The target is an acylphosphatase from Oceanospirillaceae: MSKLCLHLIISGRVQGVWFRRFTQEHAQLNNVTGWVKNLPDGSVEALLCGDEQNVRHVETWLSKGPELANVADIQAQQQAMDESFTCFEIR

The starting design is an 82-residue minibinder: MSDREYRRAVEAAQRELREILGENEDDYRGQERYARRAGLSGREQLEEQLILAKEGVRVIRSERARRRLRRLIRRIERLLAQ

Structure prediction before any mutation:
């Protein structure tokens, strides 16, 4: 089963709309580990690790976000698999 | 309701959402920043709190938390109907 570790920078109206909390909920539902955090410039940074299909499912949700979000851009970069994460945390 | 009364209702809703969904000071800074940039009235900010609460009901699995969110939604809807 293919594994994927995907690093994302998400821009737009993505802070102040519970983006991180709902990302965590979707990651947990899909057995995706890693983390999500707010950046000082107003963007959100995330690392999604797990089975490729599940990671891509969470990535797809992130392109829309919660209802108040307006995702203007996602910069995605695959990284070497990191299996050290045991949960999905908000930093 | 006056704009000031709406803004007080926004603060109360934010406090309740923080208790239900979890503490996150950065989320409140983002809301303040957006409201200032977009020129949102107190009423418009309260409308956004309603949207956030409804999203919470759809996402959160805890039944206790969902009940609290539904009560908050009803309170906000009453305020907006005035």
């Amino acid at each position: 089963m293919s594994k994927l570790c995907l690093h994302l920078i998400i821009s737009g109206r993505v802070q102040g709309v519970w983006f991180r909390r709902f990302t965590q909920e979707h990651a947990q539902l899909n057995n995706v580990t890693g983390w999500v955090k707010n950046l000082p410039d107003g963007s959100v940074e995330a690392l999604l690790c797990g089975d490729e299909q599940n990671v891509r499912h969470v990535e797809t949700w992130l392109s829309k976000g919660p209802e108040l979000a307006n995702v203007a851009d996602i910069q995605a970069q695959q990284q070497a698999m990191d299996e050290s994460f045991t949960c999905f945390e908000i930093r | 309701m006056s704009d000031r009364e709406y803004r007080r209702a926004v603060e109360a809703a934010q406090r309740e959402l923080r208790e239900i969904l979890g503490e996150n000071e950065d989320d409140y800074r983002g809301q303040e920043r957006y409201a200032r940039r977009a020129g949102l009235s107190g009423r418009e900010q309260l409308e956004e709190q309603l949207i956030l609460a409804k999203e919470g009901v759809r996402v959160i699995r805890s039944e206790r938390a969902r009940r609290r969110l539904r009560r908050l939604i009803r309170r906000i809807e009453r305020l907006l109907a005035q």

The site on the target spans a loop from Arg13 to Trp18, a helix bearing Arg20, Arg21, Phe22, Glu25 and Leu29, and a second loop with Pro66, Glu67 and Leu68. All structures and outcomes here are predictions, with no affinity measurements behind them. Each round mutates the best binder so far, called the parent, and is judged against it.

Problem 1. What do p.Ile51Tyr and p.Ile60Glu do to the starting design?

Solution. They are predicted to weaken binding, so the parent stays. Binder Tyr51 rests against target Glu67 and Leu68, as isoleucine does. Binder position 60, however, loses its contact with target Glu25, and the pose shifts. Repulsion between the two glutamates is plausible, though the tyrosine's bulk may also contribute.

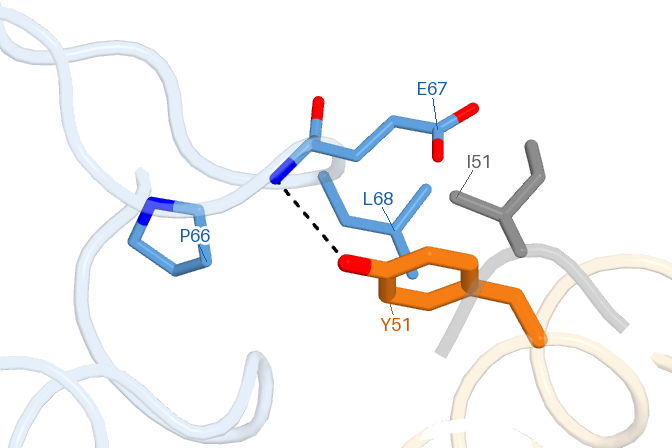
Binder p.Ile51Tyr beside target Pro66, Glu67 and Leu68, with the old side chain gray, the new one orange and target residues blue. Throughout, dashed lines are the polar contacts of just the one model drawn; some don't hold up in repeat predictions, and the text doesn't count them.

Problem 2. How does the binder fare with p.Asp26Asn and p.Glu48Ile?

Solution. The pair is predicted to destabilize the complex greatly and is dropped. In the parent, Asp26 forms a salt bridge with target Arg20, and Glu48 forms one with target Arg13. Removing both negative charges probably explains the result, but the variant cannot be placed reliably on the target, so its contacts are unknown.

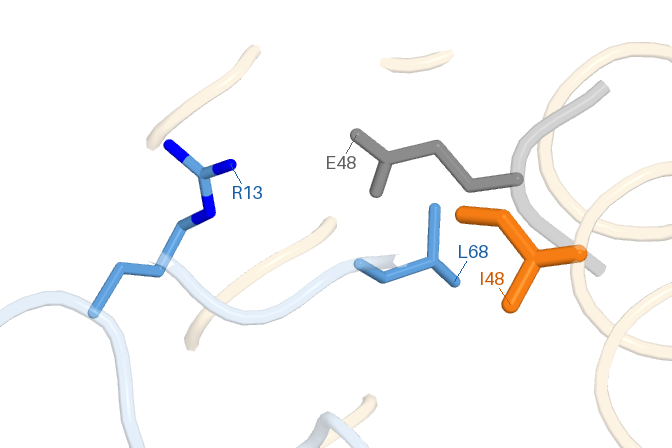
Binder p.Glu48Ile with target Arg13 and Leu68.

Problem 3. What follows from p.Leu17Ala with p.Asn24Glu?

Solution. Binding is predicted to strengthen, and this variant becomes the parent. The mutated residues do not explain why: binder position 17 gives up a glancing contact with target Trp18, and position 24 a hydrogen bond to target Arg20. The benefit may be indirect, since binder Glu25 gains a salt bridge with target Arg21 and binder Val59 reaches target Trp18, although other contacts disappear.

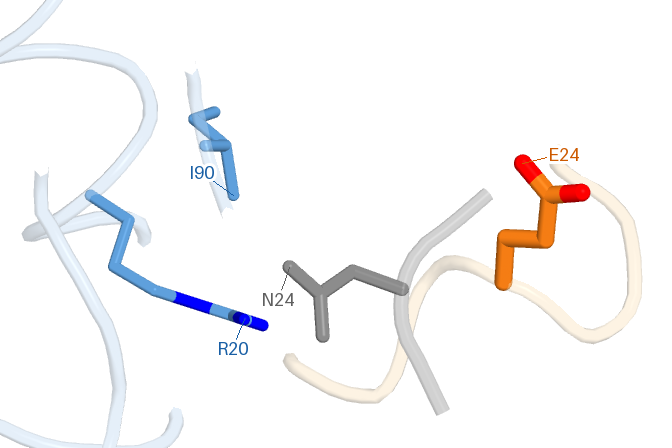
Binder p.Asn24Glu with target Arg20 and Ile90.

Problem 4. What is the effect of p.Glu25Trp and p.Glu48Tyr?

Solution. They are predicted to weaken binding sharply, and neither is kept. Binder Glu25 lies against target Trp18 and pairs with target Arg21, whereas tryptophan finds no lasting partner. Binder Tyr48 still meets target Leu68 but cannot form the salt bridge to target Arg13. Losing these charge pairs is the likely cost, even though binder Glu24 takes over the link to target Arg21.

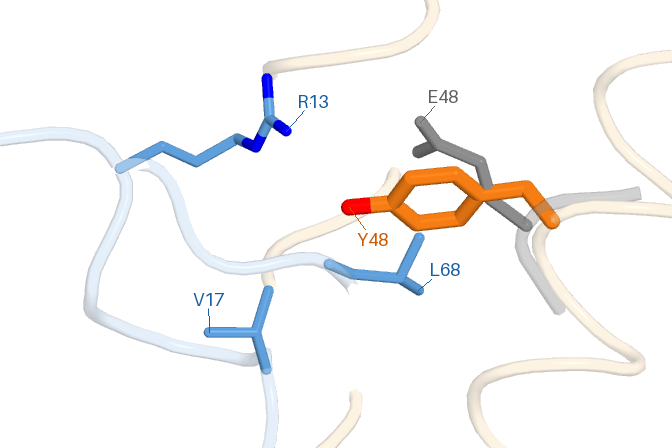
Binder p.Glu48Tyr with target Arg13, Val17 and Leu68.

Problem 5. How do p.Glu24Asp and p.Ile73Val compare with the parent?

Solution. They are predicted to stabilize the complex greatly, and both carry forward. The binder's shorter Asp24 only grazes target Arg20, and position 73, in helix 4, has no steady contact before or after. The pose shifts, bringing binder Ala17 against target Trp18 and restoring hydrogen bonds from binder Leu21 and Gln31 to target Arg21 and Gln31's earlier partner, the target Gly16 backbone. This reseating may matter more than either side chain's own contacts.

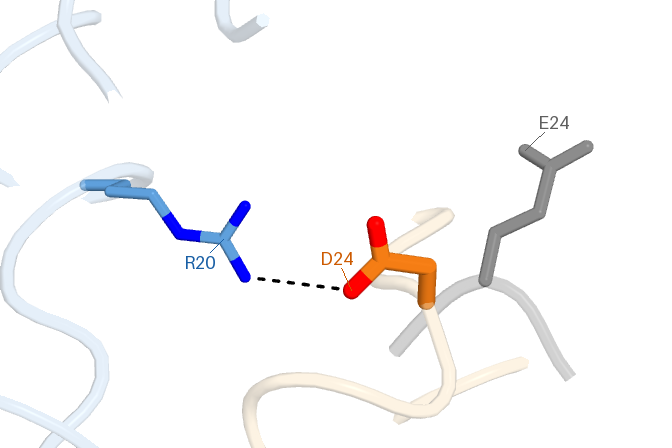
Binder p.Glu24Asp with target Arg20.

Problem 6. What happens with p.Asp27Thr and p.Leu52Arg?

Solution. Predicted binding weakens greatly, so the parent stands. Binder position 27 trades a salt bridge with target Arg20 for a hydrogen bond. Binder Leu52, in helix 3, nestles among target Val17, Trp18 and Leu68; of these, arginine keeps only Trp18, while hydrogen bonding to the target backbone in a shifted pose. A charged group probably suits this nonpolar patch poorly, but either mutation could be responsible.

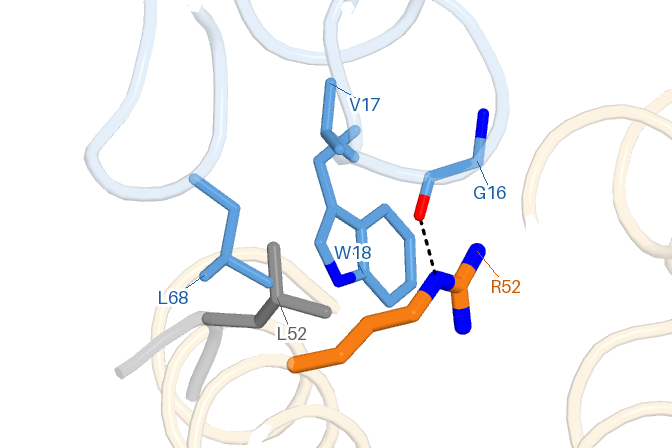
Binder p.Leu52Arg with target Gly16, Val17, Trp18 and Leu68.

Problem 7. Where do p.Ile51Trp and p.Arg61Pro lead?

Solution. The two are predicted to destabilize the complex and are set aside. Binder Trp51 reaches further than isoleucine, adding target Trp18 and Pro66 and a hydrogen bond to target Glu67. Binder Pro61, which has no amide hydrogen, loses the backbone hydrogen bond to target Glu25. The pose also moves, costing binder helix 1 its contacts with target Trp18 and Arg21. These losses seem to outweigh the tryptophan's broader contact.

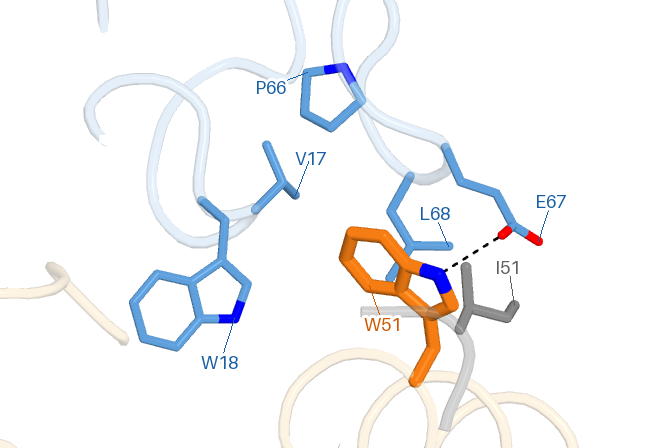
Binder p.Ile51Trp with target Val17, Trp18, Pro66, Glu67 and Leu68.

Problem 8. What do p.Glu23Leu and p.Arg74Lys change?

Solution. They are predicted to strengthen binding, giving a new parent. Binder Glu23, in a loop, has no steady partner, but leucine settles against target Trp18 and Arg21. A nonpolar side chain suits both an indole ring and arginine's hydrocarbon stem. Binder position 74 stays out of contact, so leucine is the likelier cause, though it is not tested alone.

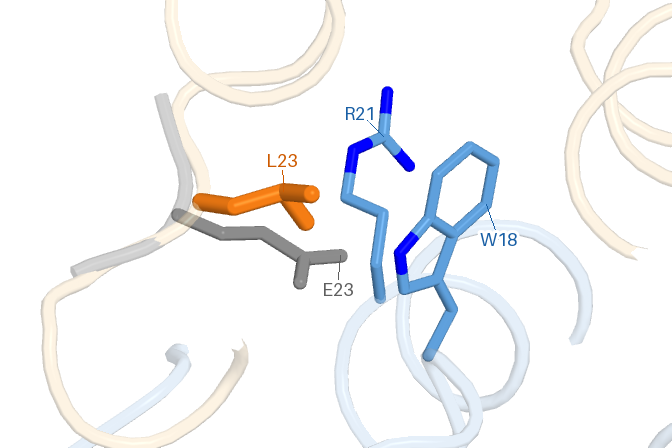
Binder p.Glu23Leu with target Trp18 and Arg21.

Problem 9. How does the complex respond to p.Ala17Ile and p.Ile60Val?

Solution. A large destabilization is predicted, and the parent remains. Binder position 17 touches target Trp18 with either side chain. Binder Val60, one carbon smaller than isoleucine, loses target Phe22 and Glu25. Nearby, binder Arg58 loses its salt bridge to target Glu67, and binder Arg61 its backbone hydrogen bond to target Glu25, suggesting that this whole stretch loosens.

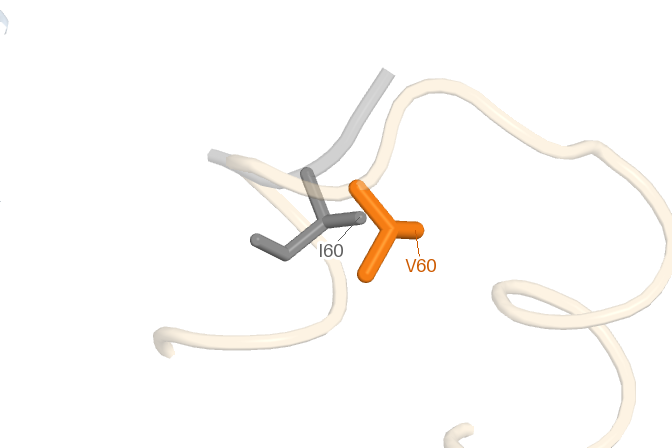
Binder p.Ile60Val, with the old binder superimposed on the new pose.

Problem 10. What comes of p.Gly30Asn and p.Ala35Trp?

Solution. Predicted binding is essentially unchanged, and the pair is not adopted. Binder Asn30 gains a hydrogen bond to target Gln15 while binder Arg33 loses its own, perhaps an even exchange. Binder position 35 makes no steady contact as either alanine or tryptophan.

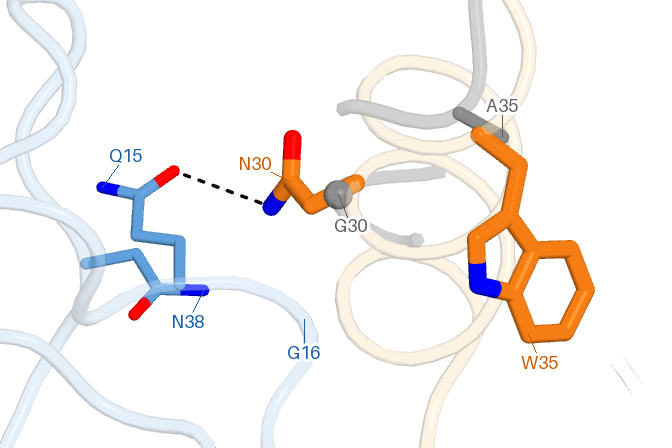
Binder p.Gly30Asn and p.Ala35Trp with target Gln15, Gly16 and Asn38.

Problem 11. What results from p.Ile60Arg and p.Arg61Trp?

Solution. This round is predicted to weaken binding greatly, leaving the parent in place. The two binder loop residues roughly swap partners: position 60 leaves target Phe22 and Glu25 for Leu29, while position 61 leaves target Leu29 to lie on Arg21, Phe22 and Glu25. Its backbone hydrogen bond to target Glu25 disappears. The rearranged loop apparently fits the target helix less well.

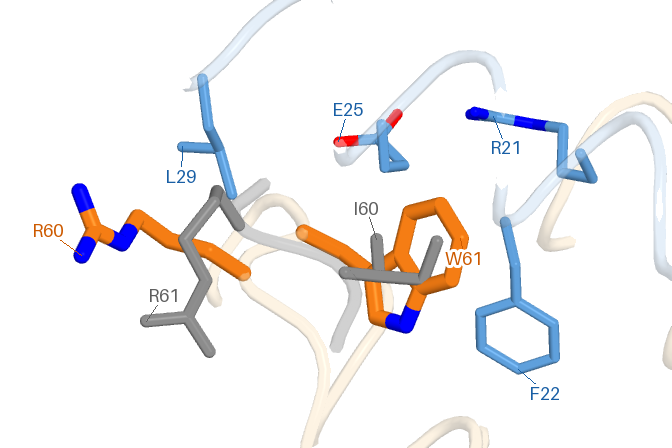
Binder p.Ile60Arg and p.Arg61Trp with target Arg21, Phe22, Glu25 and Leu29.

Problem 12. How do p.Arg33Ser and p.Arg61Phe fare?

Solution. The complex is predicted to be about as stable, so the parent is retained. Binder Ser33 gives up the hydrogen bond to target Gln15. Binder Phe61 preserves both the contact with target Leu29 and the backbone hydrogen bond to target Glu25. Neither arginine side chain appears essential.

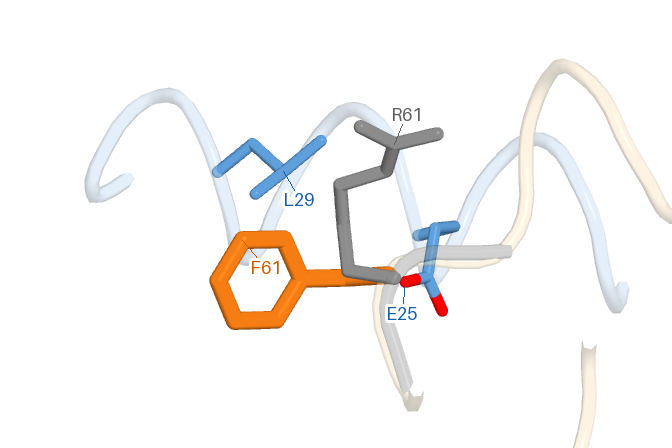
Binder p.Arg61Phe with target Glu25 and Leu29.

Problem 13. What is the outcome of p.Leu52Met and p.Glu55Gln?

Solution. Predicted binding holds level, and the parent continues. Binder Met52, flexible and nonpolar, covers target Val17, Trp18 and Leu68 as leucine does. Binder Gln55 keeps the packing against target Phe22, Pro66 and Glu67 and the hydrogen bond to that glutamate's backbone. It also removes a close pairing of negative charges, with no evident net gain.

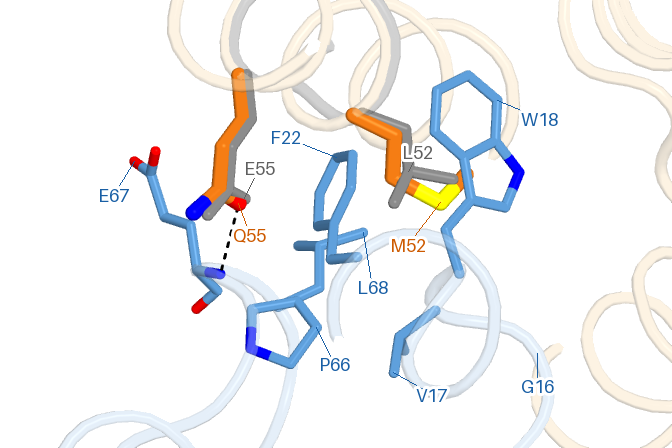
Binder p.Leu52Met and p.Glu55Gln with target Val17, Trp18, Phe22, Pro66, Glu67 and Leu68.

Problem 14. What do p.Arg33Glu and p.Gly56Trp bring?

Solution. They are predicted to destabilize the complex and are discarded. Binder Glu33 loses target Gln15, as serine does at little apparent cost. Binder Gly56 only brushes target Phe22, while tryptophan spreads over target Trp18, Arg21, Phe22 and Glu25. Binder Glu55 and Val59 both lose target Phe22, so the large ring may crowd out its neighbors, though the charge reversal could matter too.

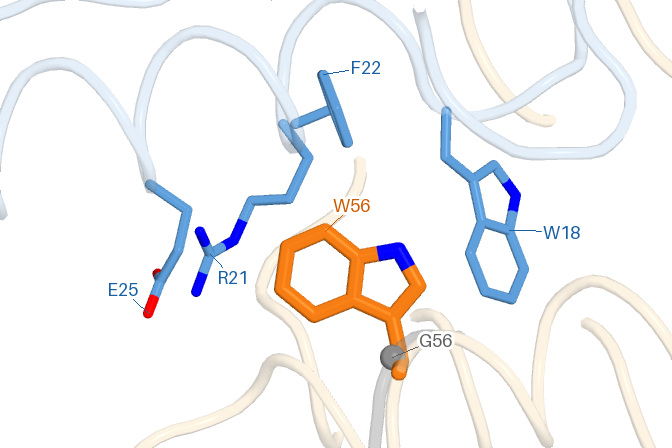
Binder p.Gly56Trp with target Trp18, Arg21, Phe22 and Glu25.

Problem 15. How do p.Glu48Arg and p.Glu55His affect the design?

Solution. Weaker binding is predicted, and neither mutation carries forward. Binder His55 maintains the glutamate's packing and hydrogen bond. Binder Arg48 keeps target Leu68 but loses the salt bridge to target Arg13, which makes it the likelier source of the decline.

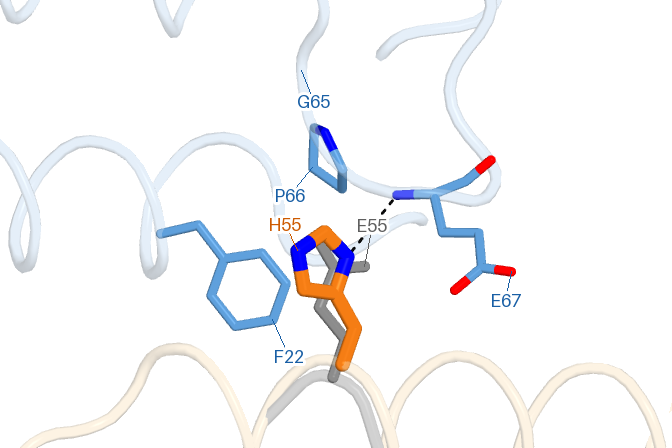
Binder p.Glu55His with target Phe22, Gly65, Pro66 and Glu67.

Problem 16. What follows from p.Leu52Tyr and p.Ile60Met?

Solution. They are predicted to weaken binding greatly, so the parent stays. Binder Tyr52 retains leucine's partners and adds a hydrogen bond to the backbone of target Gly16. Binder Met60 keeps target Glu25 but exchanges target Phe22 for Arg21. That lost packing, or the tyrosine's bulk, may account for the result.

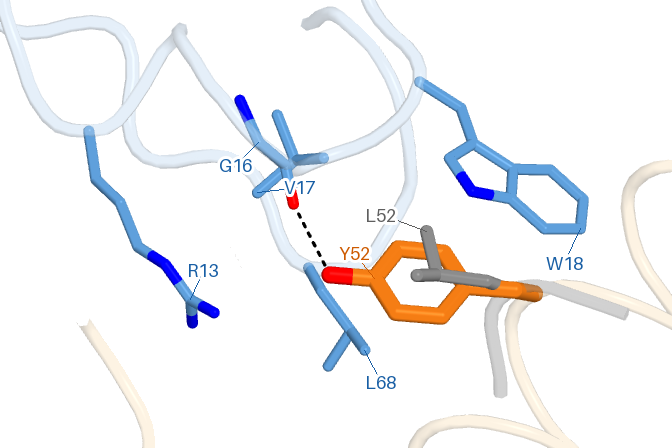
Binder p.Leu52Tyr with target Arg13, Gly16, Val17, Trp18 and Leu68.

The best design in the series comes from round 8 and is predicted to bind far more strongly than the start. It carries p.Leu17Ala, p.Glu23Leu, p.Asn24Asp, p.Ile73Val and p.Arg74Lys: MSDREYRRAVEAAQREAREILGLDEDDYRGQERYARRAGLSGREQLEEQLILAKEGVRVIRSERARRRLRRLVKRIERLLAQ

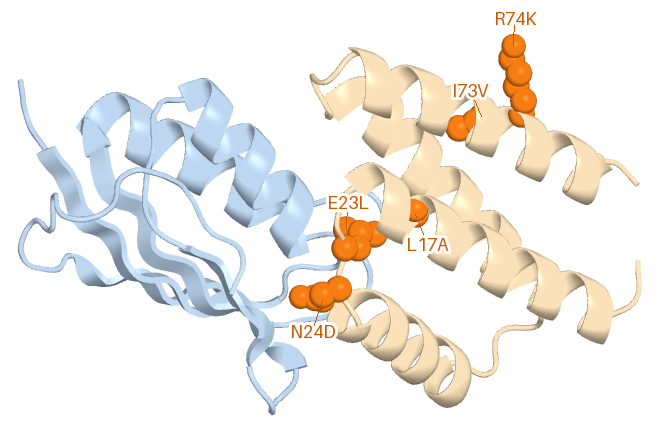
The whole final complex, with the target pale blue, the binder pale orange and side chains that differ from the start as orange spheres.

Because the mutations come in pairs, the lessons for single positions are inferences. The predictions favor aliphatic packing around target Trp18, supplied by binder Ala17, Leu21, Leu23 and Leu52, with methionine tolerated at 52. They also favor binder Ile51 against target Glu67 and Leu68, and binder Val59 and Ile60 against target Phe22 and Glu25. Around this packing they favor complementary charges: binder Glu48 for target Arg13, binder Asp24 and Asp27 for target Arg20, and binder Arg58 for target Glu67.

Binder positions 33, 55 and 61 allow some variety, accepting serine, glutamine and phenylalanine respectively. The binder changes to avoid, on these predictions, are replacing Glu48 or Ile60, putting arginine at 52, disturbing the backbone hydrogen bond at 61, and placing large aromatic rings at 51, 52 or 56, even where they add contacts.